Minibinder variants against a C1q domain-containing protein

Sequence of the target, a C1q domain-containing protein: CVFCRVVFTATTAESGAIGPFFNTNILFKTAITNVGQAYNPSTGIFTAPVNGIYYFSFFCHSGGSRFVDLKPMKNEEFIVGIYDHATIQDGADNAGNAAFVQLQQGDRVTVRLAANTHVWGYGSVTTFSGFLLS

Sequence of the starting minibinder: GYVQVKIVFEFKSGEKETLWLQNYLEEGEEEEADLDVEFEDMKIVNVKINVEVKDGKAKATVKSDDPKIAKAVVESVELN

The predicted pose of the binder on its target:
Amino acid sequence: CVFCRVVFTATTAESGAIGPFFNTNILFKTAITNVGQAYNPSTGIFTAPVNGIYYFSFFCHSGGSRFVDLKPMKNEEFIVGIYDHATIQDGADNAGNAAFVQLQQGDRVTVRLAANTHVWGYGSVTTFSGFLLS
Amino acid sequence: GYVQVKIVFEFKSGEKETLWLQNYLEEGEEEEADLDVEFEDMKIVNVKINVEVKDGKAKATVKSDDPKIAKAVVESVELN
């Protein structure tokens, strides 16, 4: 789509801890930007409205005493990983990753969190963003 | 459906912290969690949570025996 604009940035926006997530993806409930309405804040699902190459970035913040394992997914397939290992000496950690992803119309992109882990929403520090290159 | 539970903890210090738990449950399903949650300033709380979908509604309960906690309350439950 030559004239389609598809751009979003979403955050959890909740203060406090978010998780664990059982049998579901993270709900990034606050859409800072959602041009093209391809991201659904009620489900946490980005759905490609057209075939194309998309860019996604993922960031999380969490307490340093807990392991974090974020799994960005294309449908049910793993895209890239985000790990943050627990350290005794570090009170909090940030981690992130990004990918260019070929999608067909209707493909879904989500972010899952490993069982028994959580992320923090303090100050919108856990985010899910993307856009259509063309 | 998608279930979101807001749990508010009141610490004996008077501070409050929020946990958002998210799950996907079909009618008649139930999930339990026993986990340690870390909040700011390395406040770590053990919590036990149960979430159930029955008769088209979601219900949740919370329990914490952590000595730092004065009160733990399910503030809201949403089913989409």
């Amino acid at each position: 789509c030559v004239f389609c604009r598809v751009v979003f940035t979403a955050t959890t926006a909740e203060s406090g801890a978010i998780g664990p997530f059982f049998n579901t993806n993270i709900l990034f409930k606050t859409a800072i930007t959602n041009v093209g309405q391809a991201y659904n804040p009620s489900t946490g699902i980005f759905t490609a409205p057209v075939n194309g190459i998309y860019y996604f970035s993922f960031f999380c913040h969490s307490g340093g005493s807990r392991f974090v394992d974020l799994k960005p997914m294309k449908n049910e397939e793993f895209i890239v990983g985000i790990y943050d290992h627990a350290t005794i000496q570090d009170g909090a950690d940030n981690a992130g990753n990004a990918a260019f992803v070929q999608l067909q119309q209707g493909d879904r992109v989500t972010v899952r969190l490993a069982a028994n882990t959580h992320v923090w929403g303090y100050g919108s520090v856990t985010t899910f963003s993307g856009f259509l290159l063309s | 459906g998608y279930v979101q539970v807001k749990i508010v903890f009141e610490f004996k210090s008077g501070e409050k912290e929020t946990l958002w738990l998210q799950n996907y449950l079909e009618e008649g399903e139930e999930e339990e969690a026993d986990l340690d949650v870390e909040f700011e300033d390395m406040k770590i709380v053990n919590v036990k949570i149960n979430v159930e979908v029955k008769d088209g509604k979601a219900k949740a309960t919370v329990k914490s025996d952590d000595p730092k906690i004065a009160k733990a309350v399910v503030e809201s439950v949403e089913l989409n």

All structures and effects on binding described here were predicted by computer, and none was measured in a laboratory.

Introduced into the starting binder, Asn23→Met was a predicted improvement for binding. Position 23, on the binder's second strand, lay against target Phe22 both before and after the edit. A flexible, nonpolar methionine probably suited that aromatic ring better than a polar amide did. Elsewhere, binder Leu35 reached target Asn116, while binder Trp20 and Gln22 lost contacts with target Glu14 and Leu27, respectively. This variant became the reference, the design on which further edits were made.

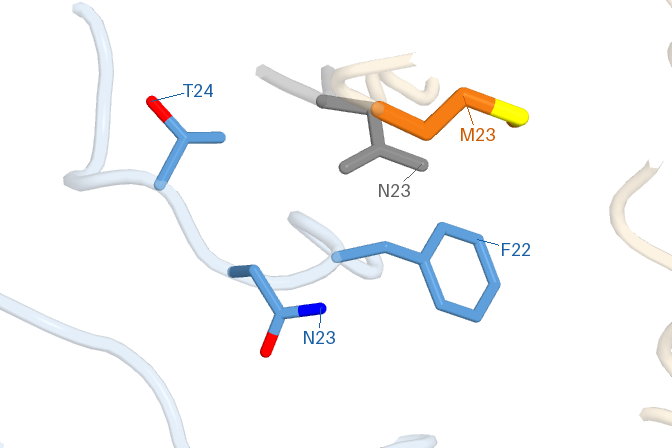
Asn23→Met beside target Phe22, Asn23 and Thr24, with the old side chain in gray, the new one in orange and the target's residues in blue. Throughout, dashed lines are the polar contacts of just the one model drawn; the text counts only contacts that most of the models share.

Glu17→Lys + Leu21→Val + Phe39→Met probably left the binder holding the target far less tightly, according to the prediction. In the reference, binder Glu17 had hydrogen-bonded to target Tyr122, Leu21 had rested on target Pro20, and Phe39, on the third strand, had covered target Ala17. The variant could not be placed reliably on the target, so the effects of reversing a charge, shortening a side chain and removing a ring could not be separated. It was dropped.

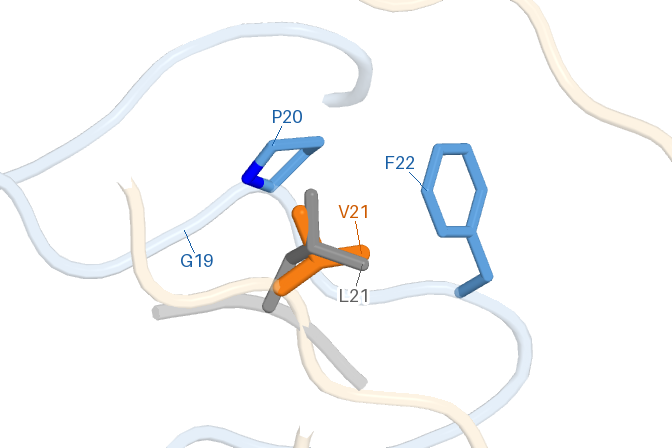
Leu21→Val with target Gly19, Pro20 and Phe22.

When Leu35→Phe + Glu38→Arg + Phe39→Tyr was introduced, predicted binding weakened greatly. All three positions lay on the third strand, where Leu35 had touched target Pro20 and Asn116, and Phe39 target Ala17. Binder Glu38 had fitted against target Gly63 and Trp120 and formed hydrogen bonds with the side chain and backbone of target Ser65. Arginine would be a poor substitute for that hydrogen-bond acceptor, especially near target Arg66, but no dependable complex emerged and the other edits may also have contributed.

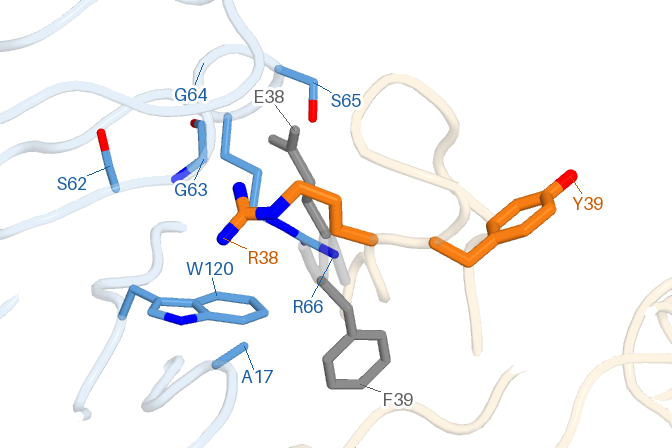
Glu38→Arg and Phe39→Tyr with target Ala17, Gly63, Ser65, Arg66 and Trp120.

For Leu21→Gln + Glu40→Asp, predicted affinity showed a steep decline from the reference. The first edit put a polar group where the binder had met target Pro20. The second kept the negative charge but shortened a side chain that had lain along target Trp120 and Tyr122. Either could have cost nonpolar contact, although the binding mode was too uncertain to tell.

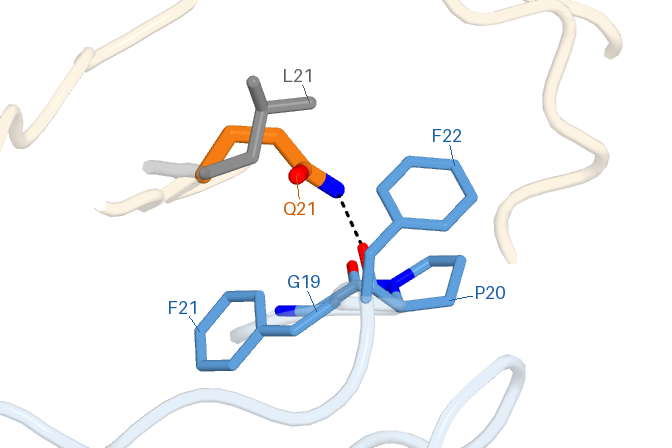
Leu21→Gln with target Gly19, Pro20, Phe21 and Phe22.

The variant Leu21→Gln + Glu40→Met was a predicted regression from the reference, again without a trustworthy bound structure. The decline was smaller than with aspartate at position 40, which suggested that a longer or uncharged side chain better suited target Trp120 and Tyr122. The shared Gln21 was a plausible liability, though it was never tried alone.

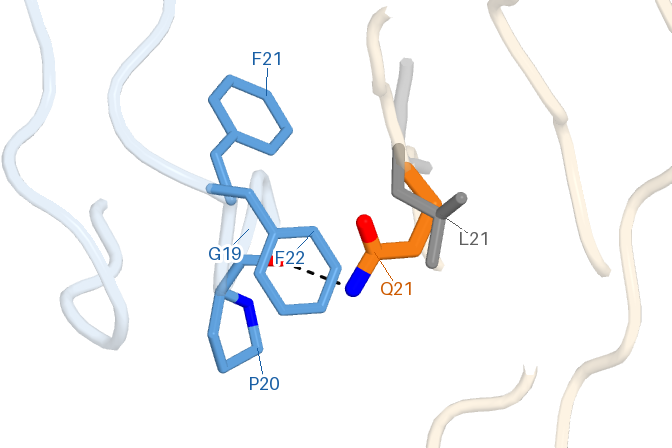
Leu21→Gln, from the variant with Glu40→Met, near target Pro20 and Phe22.

Ile49→Met was an improvement for modelled binding. The isoleucine, on the binder's fourth strand, had made no lasting contact with the target, whereas the longer, unbranched methionine reached target Phe22 and probably added nonpolar cover to that ring. Binder Tyr2 shifted from target Thr24 to Leu27 and Thr43, and binder Trp20 gained a hydrogen bond to the backbone of target Ser15. Binder Gln22 and Leu35 gave up contacts with target Pro20 and Asn116, respectively. The variant became the reference.

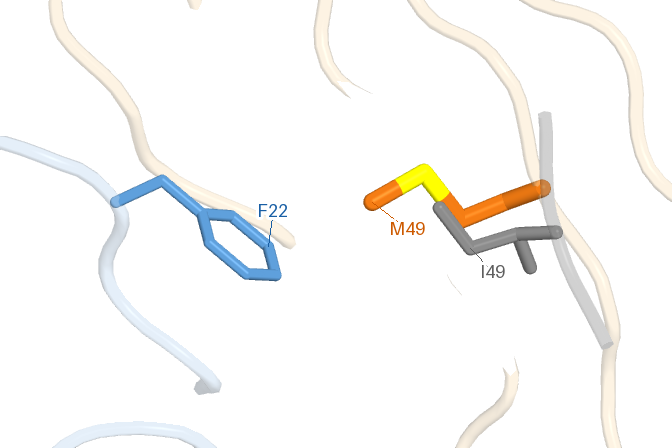
Ile49→Met with target Phe22.

Leu21→Ser + Phe39→Leu + Glu40→Arg probably left the binder attached less tightly, as modelled. Binder Leu21 had only grazed target Gly19 and Pro20 in this reference, and Ser21 both touched Pro20 and hydrogen-bonded to its backbone. Arg40 lay on target Trp120 and Tyr122 as the glutamate had. Leu39, however, lost the phenylalanine's hold on target Ala17 and merely brushed target Trp120. That was a plausible cost, alongside the loss of the recently gained Tyr2 and Trp20 contacts, but no single edit could be blamed.

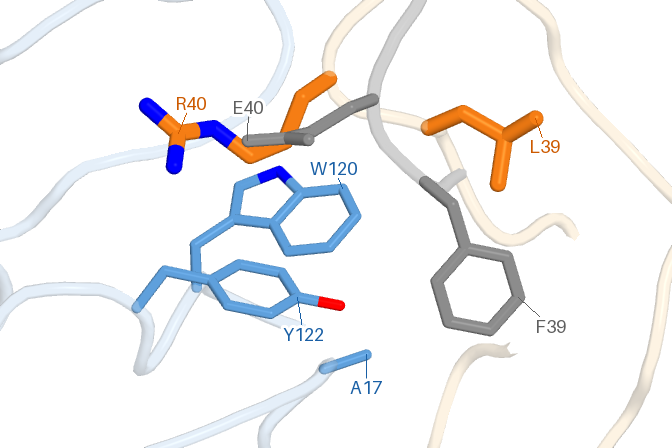
Glu40→Arg and Phe39→Leu with target Ala17, Trp120 and Tyr122.

With Phe39→Gly alone, computed binding weakened sharply, and no credible complex was obtained. The edit removed the ring that had covered target Ala17 and put a very flexible residue into the third strand. Lost packing and a less stable strand were both reasonable explanations, and the result suggested that changing Phe39 had also hurt the earlier combinations.

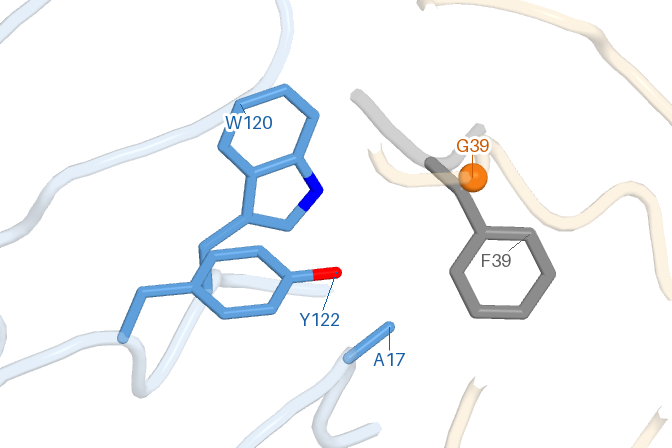
Phe39→Gly, laid onto the earlier design's pose, with target Ala17, Trp120 and Tyr122.

Predicted affinity for Leu19→Tyr fell far below that of the reference. The leucine, on the second strand, had rested on target Ala17. The larger tyrosine may have been hard to accommodate among these particular neighbors, but without a reliable placement of the variant there were no contacts to explain the result.

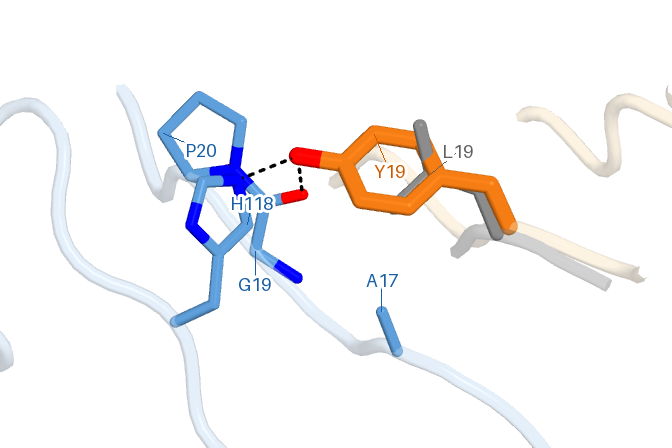
Leu19→Tyr with target Ala17, Gly19, Pro20 and His118.

Leu19→Tyr + Glu40→Lys was a regression in the predictions, though a milder one than the tyrosine alone. Binder Tyr19 lay on target Ala17 and Gly19 and hydrogen-bonded to the Gly19 backbone, while Lys40 kept the contacts with target Trp120 and Tyr122. Binder Leu35 regained target Asn116, and binder Glu78 lost a salt bridge to target Lys29. The local contacts looked reasonable and did not account for the decline.

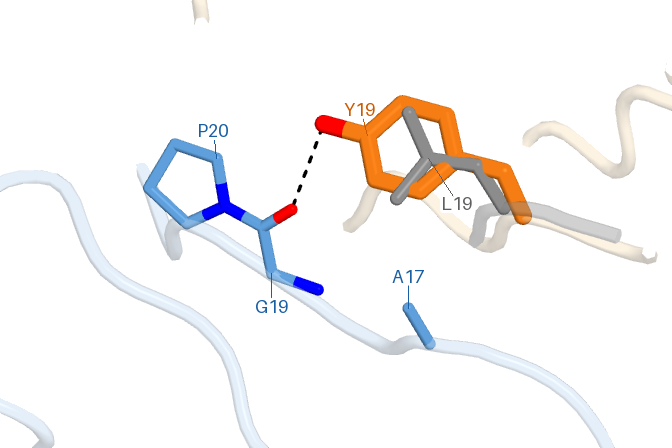
Leu19→Tyr with target Ala17, Gly19 and Pro20.

Introduced into the reference, Val37→Thr was a major setback for predicted binding. The valine, on the third strand, had packed against target His118, whereas threonine only skimmed His118 and Ala17. Neighboring binder Glu38 also lost its contact with target Gly63 and its backbone hydrogen bond to target Trp120. Because the two side chains are similar in shape, the likely problem was a hydroxyl in place of a methyl group at a spot that favored nonpolar contact.

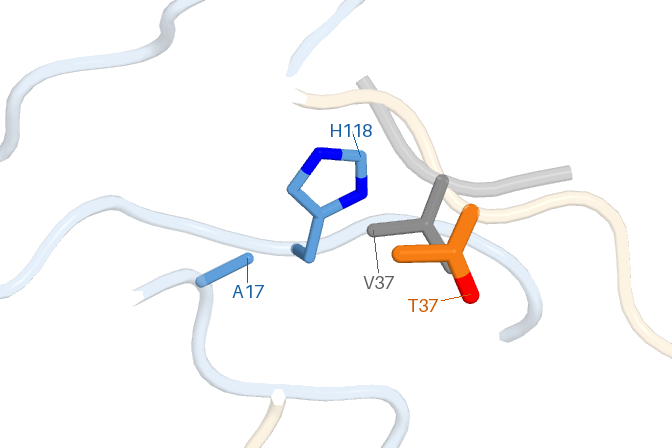
Val37→Thr with target Ala17 and His118.

Ala33→Phe + Leu35→Thr probably loosened the binder's hold, going by the computed result. On the third strand, Phe33 extended the alanine's contact with target Phe22 to include Pro20, and Thr35 stayed on target Pro20 without forming a hydrogen bond. Binder Leu25 also reached target Phe22, but binder Met49 lost it, and binder Tyr2 and Glu38 lost packing on target Leu27 and Ser65, respectively. In this setting the new ring may have displaced about as much contact as it added.

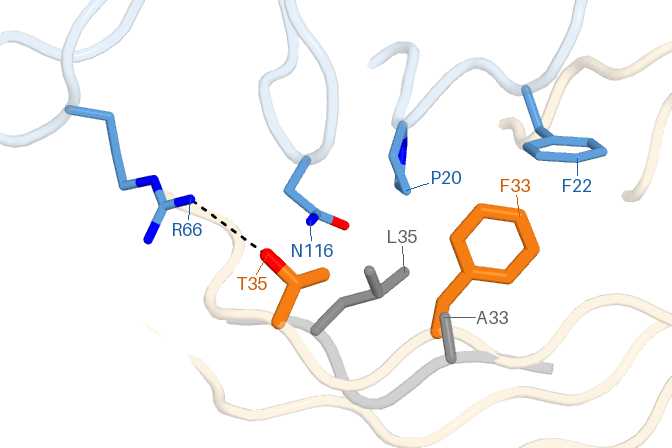
Leu35→Thr and Ala33→Phe with target Pro20, Phe22, Arg66 and Asn116.

When Glu40→Lys was introduced alone, predicted binding stayed about the same. Lysine lay along target Trp120 and Tyr122 as glutamate had, and added a hydrogen bond from its backbone to Tyr122. Binder Glu17 gained packing on that tyrosine, while binder Glu38 lost packing on target Ser65 and binder Glu78 lost its salt bridge. The indifference to charge reversal suggested that the aromatic rings mainly used the side chain's carbon stem. The reference was kept.

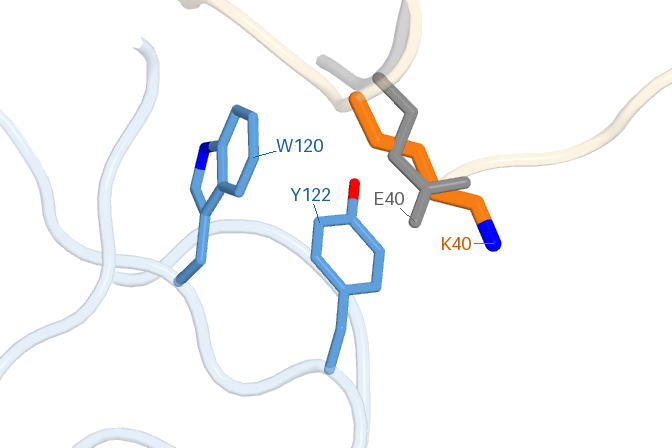
Glu40→Lys with target Trp120 and Tyr122.

For Val5→Ala + Glu40→Lys, predicted affinity showed an improvement over the reference. Position 5, on the first strand, had no persistent target contact with either side chain. The contacts resembled those with Lys40 alone, except that the Glu78 salt bridge was not lost. The comparison pointed to Ala5, at least in the company of Lys40, perhaps through a small change in the binder's internal packing. Both edits were carried into the new reference.

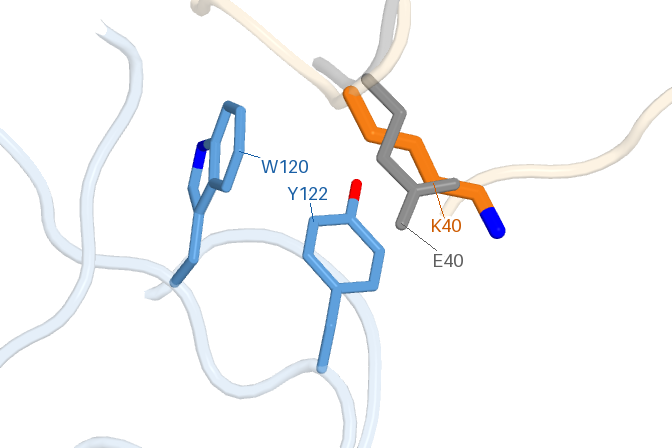
Glu40→Lys, from the variant with Val5→Ala, beside target Trp120 and Tyr122.

Gln4→Glu + Leu19→Gln + Gln22→Pro was a severe predicted regression, with no convincing bound arrangement. Binder Gln4 had touched target Lys29, and Leu19 target Ala17. Binder Gln22 had packed on target Ile18, Phe21 and Leu27 and hydrogen-bonded to the backbones of target Phe22 and Leu27. Proline lacks a backbone amide hydrogen and distorts strands, so it may well have broken this pairing, although its effect was not isolated.

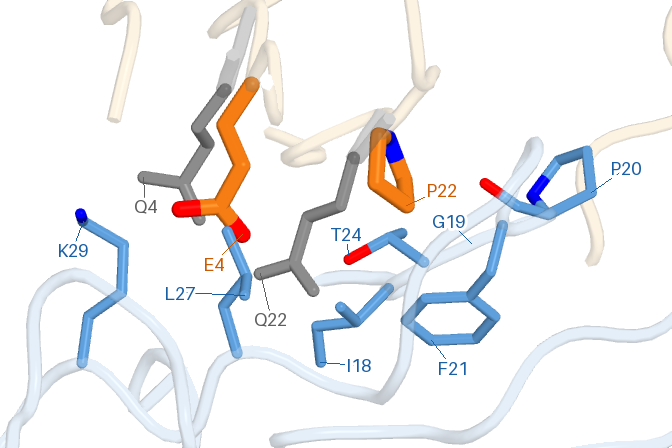
Gln22→Pro and Gln4→Glu, laid onto the earlier design's pose, with target Ile18, Phe21, Leu27 and Lys29.

Introduced together, Leu19→Tyr + Ala33→Phe + Leu35→Thr improved predicted binding. Binder Tyr19 kept the contact with target Ala17 and now both packed on and hydrogen-bonded to target Gly19 and His118. Phe33 spanned target Pro20 and Phe22, while Thr35 left Pro20 to hydrogen-bond with target Asn116 and touch His118. Binder Gln22 shifted its backbone pairing from target Phe22 to Gly19 and Phe21, Met49 lost target Phe22, and Lys40 lost target Trp120.

These edits had been unfavorable when tried as two separate sets. The smaller Thr35 may have made room for Tyr19 beside target His118, with Phe33 taking over Pro20, although the Ala5 and Lys40 background could also have mattered. All three were carried forward as the reference.

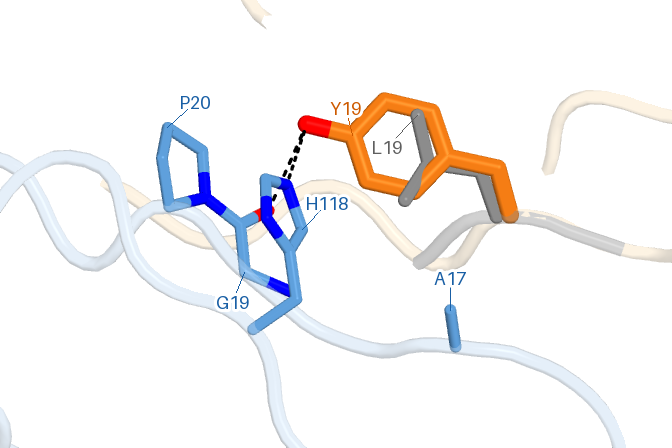
Leu19→Tyr with target Ala17, Gly19, Pro20 and His118.

Ser64→Thr probably left the binder holding the target just as tightly, by the same modelling. The position lay in a binder loop, and neither residue made regular contact with the target, so the added methyl group had no evident partner there. The edit was not kept.

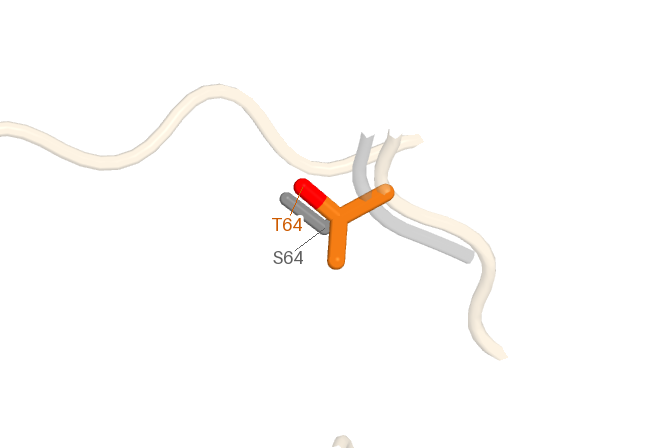
Ser64→Thr, with no target residue close enough to be drawn.

With Glu78→Gln, expected binding stayed about the same. Although this residue on the sixth strand had paired with target Lys29 in earlier designs, it had no stable target contact in the current reference, and neither did glutamine. Its charge therefore seemed dispensable. Binder Tyr24 lost a contact with target Thr24 at no apparent cost, and the reference was unchanged.

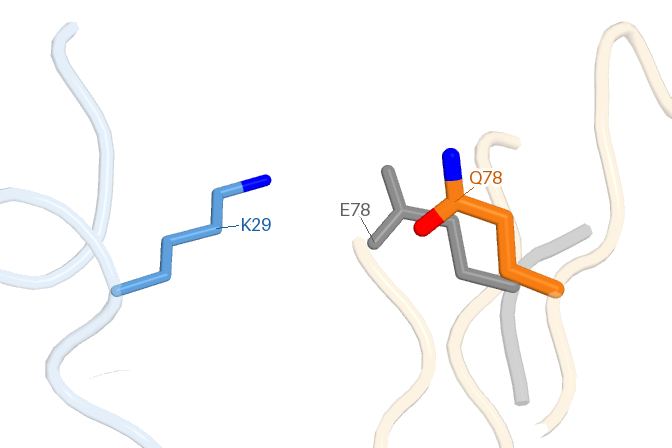
Glu78→Gln with target Lys29.

Predicted affinity for Met42→Gly + Lys59→Val showed no real departure from the reference. Position 42 lay in a binder loop and position 59 on the fifth strand. Neither engaged the target consistently before or after the edits, which fitted the neutral outcome, and neither edit was adopted.

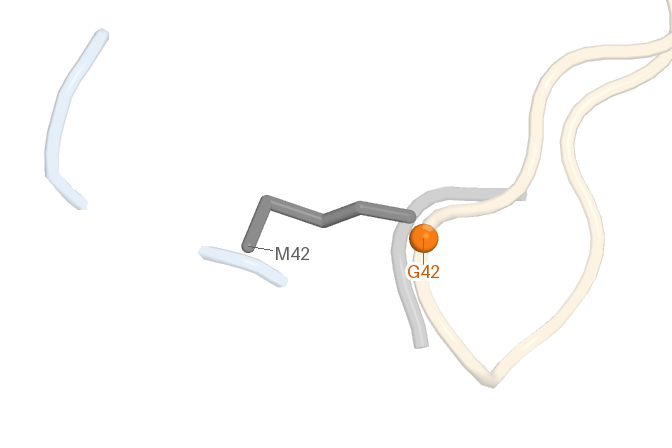
Met42→Gly, with no target residue close enough to be drawn.

The best design overall therefore carried Val5→Ala + Leu19→Tyr + Asn23→Met + Ala33→Phe + Leu35→Thr + Glu40→Lys + Ile49→Met. It had a confidently modelled interface and was predicted to bind far better than the starting design.

Final sequence: GYVQAKIVFEFKSGEKETYWLQMYLEEGEEEEFDTDVEFKDMKIVNVKMNVEVKDGKAKATVKSDDPKIAKAVVESVELN

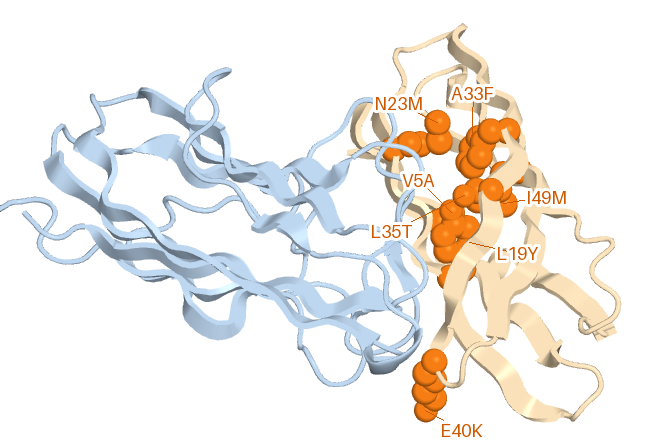
The whole final complex, with the target in pale blue, the binder in pale orange and the side chains that differ from the start as orange spheres.

Against this target, the predictions favored a binder whose second strand paired backbone to backbone with the stretch from target Ala17 to Phe22, through binder Thr18, Trp20, Gln22 and Tyr24. They favored nonpolar cover for target Pro20 and Phe22, supplied in the end by Met23 and Phe33; Met49 had helped earlier but no longer reached the ring. On the third strand, the preferred side chains were a nonpolar valine at 37 against target His118, phenylalanine at 39 over target Ala17, and a long side chain of either charge at 40 beside target Tyr122. Glu38 was retained as a hydrogen-bond acceptor for target Ser65. Tyr19 and Thr35 added hydrogen bonds around target His118 and Asn116, but were favored only together and with Phe33, in a binder already carrying Ala5 and Lys40.

The clearest things to avoid, on these predictions, were a polar group at 37, removal of the side chain at 39, and Tyr19 without its accompanying edits. Proline at 22, arginine at 38, aspartate at 40 and replacements of Leu21 appeared only in unfavorable combinations, so the evidence against each was weaker. Edits away from the interface mostly made no predicted difference, with Ala5 the apparent exception.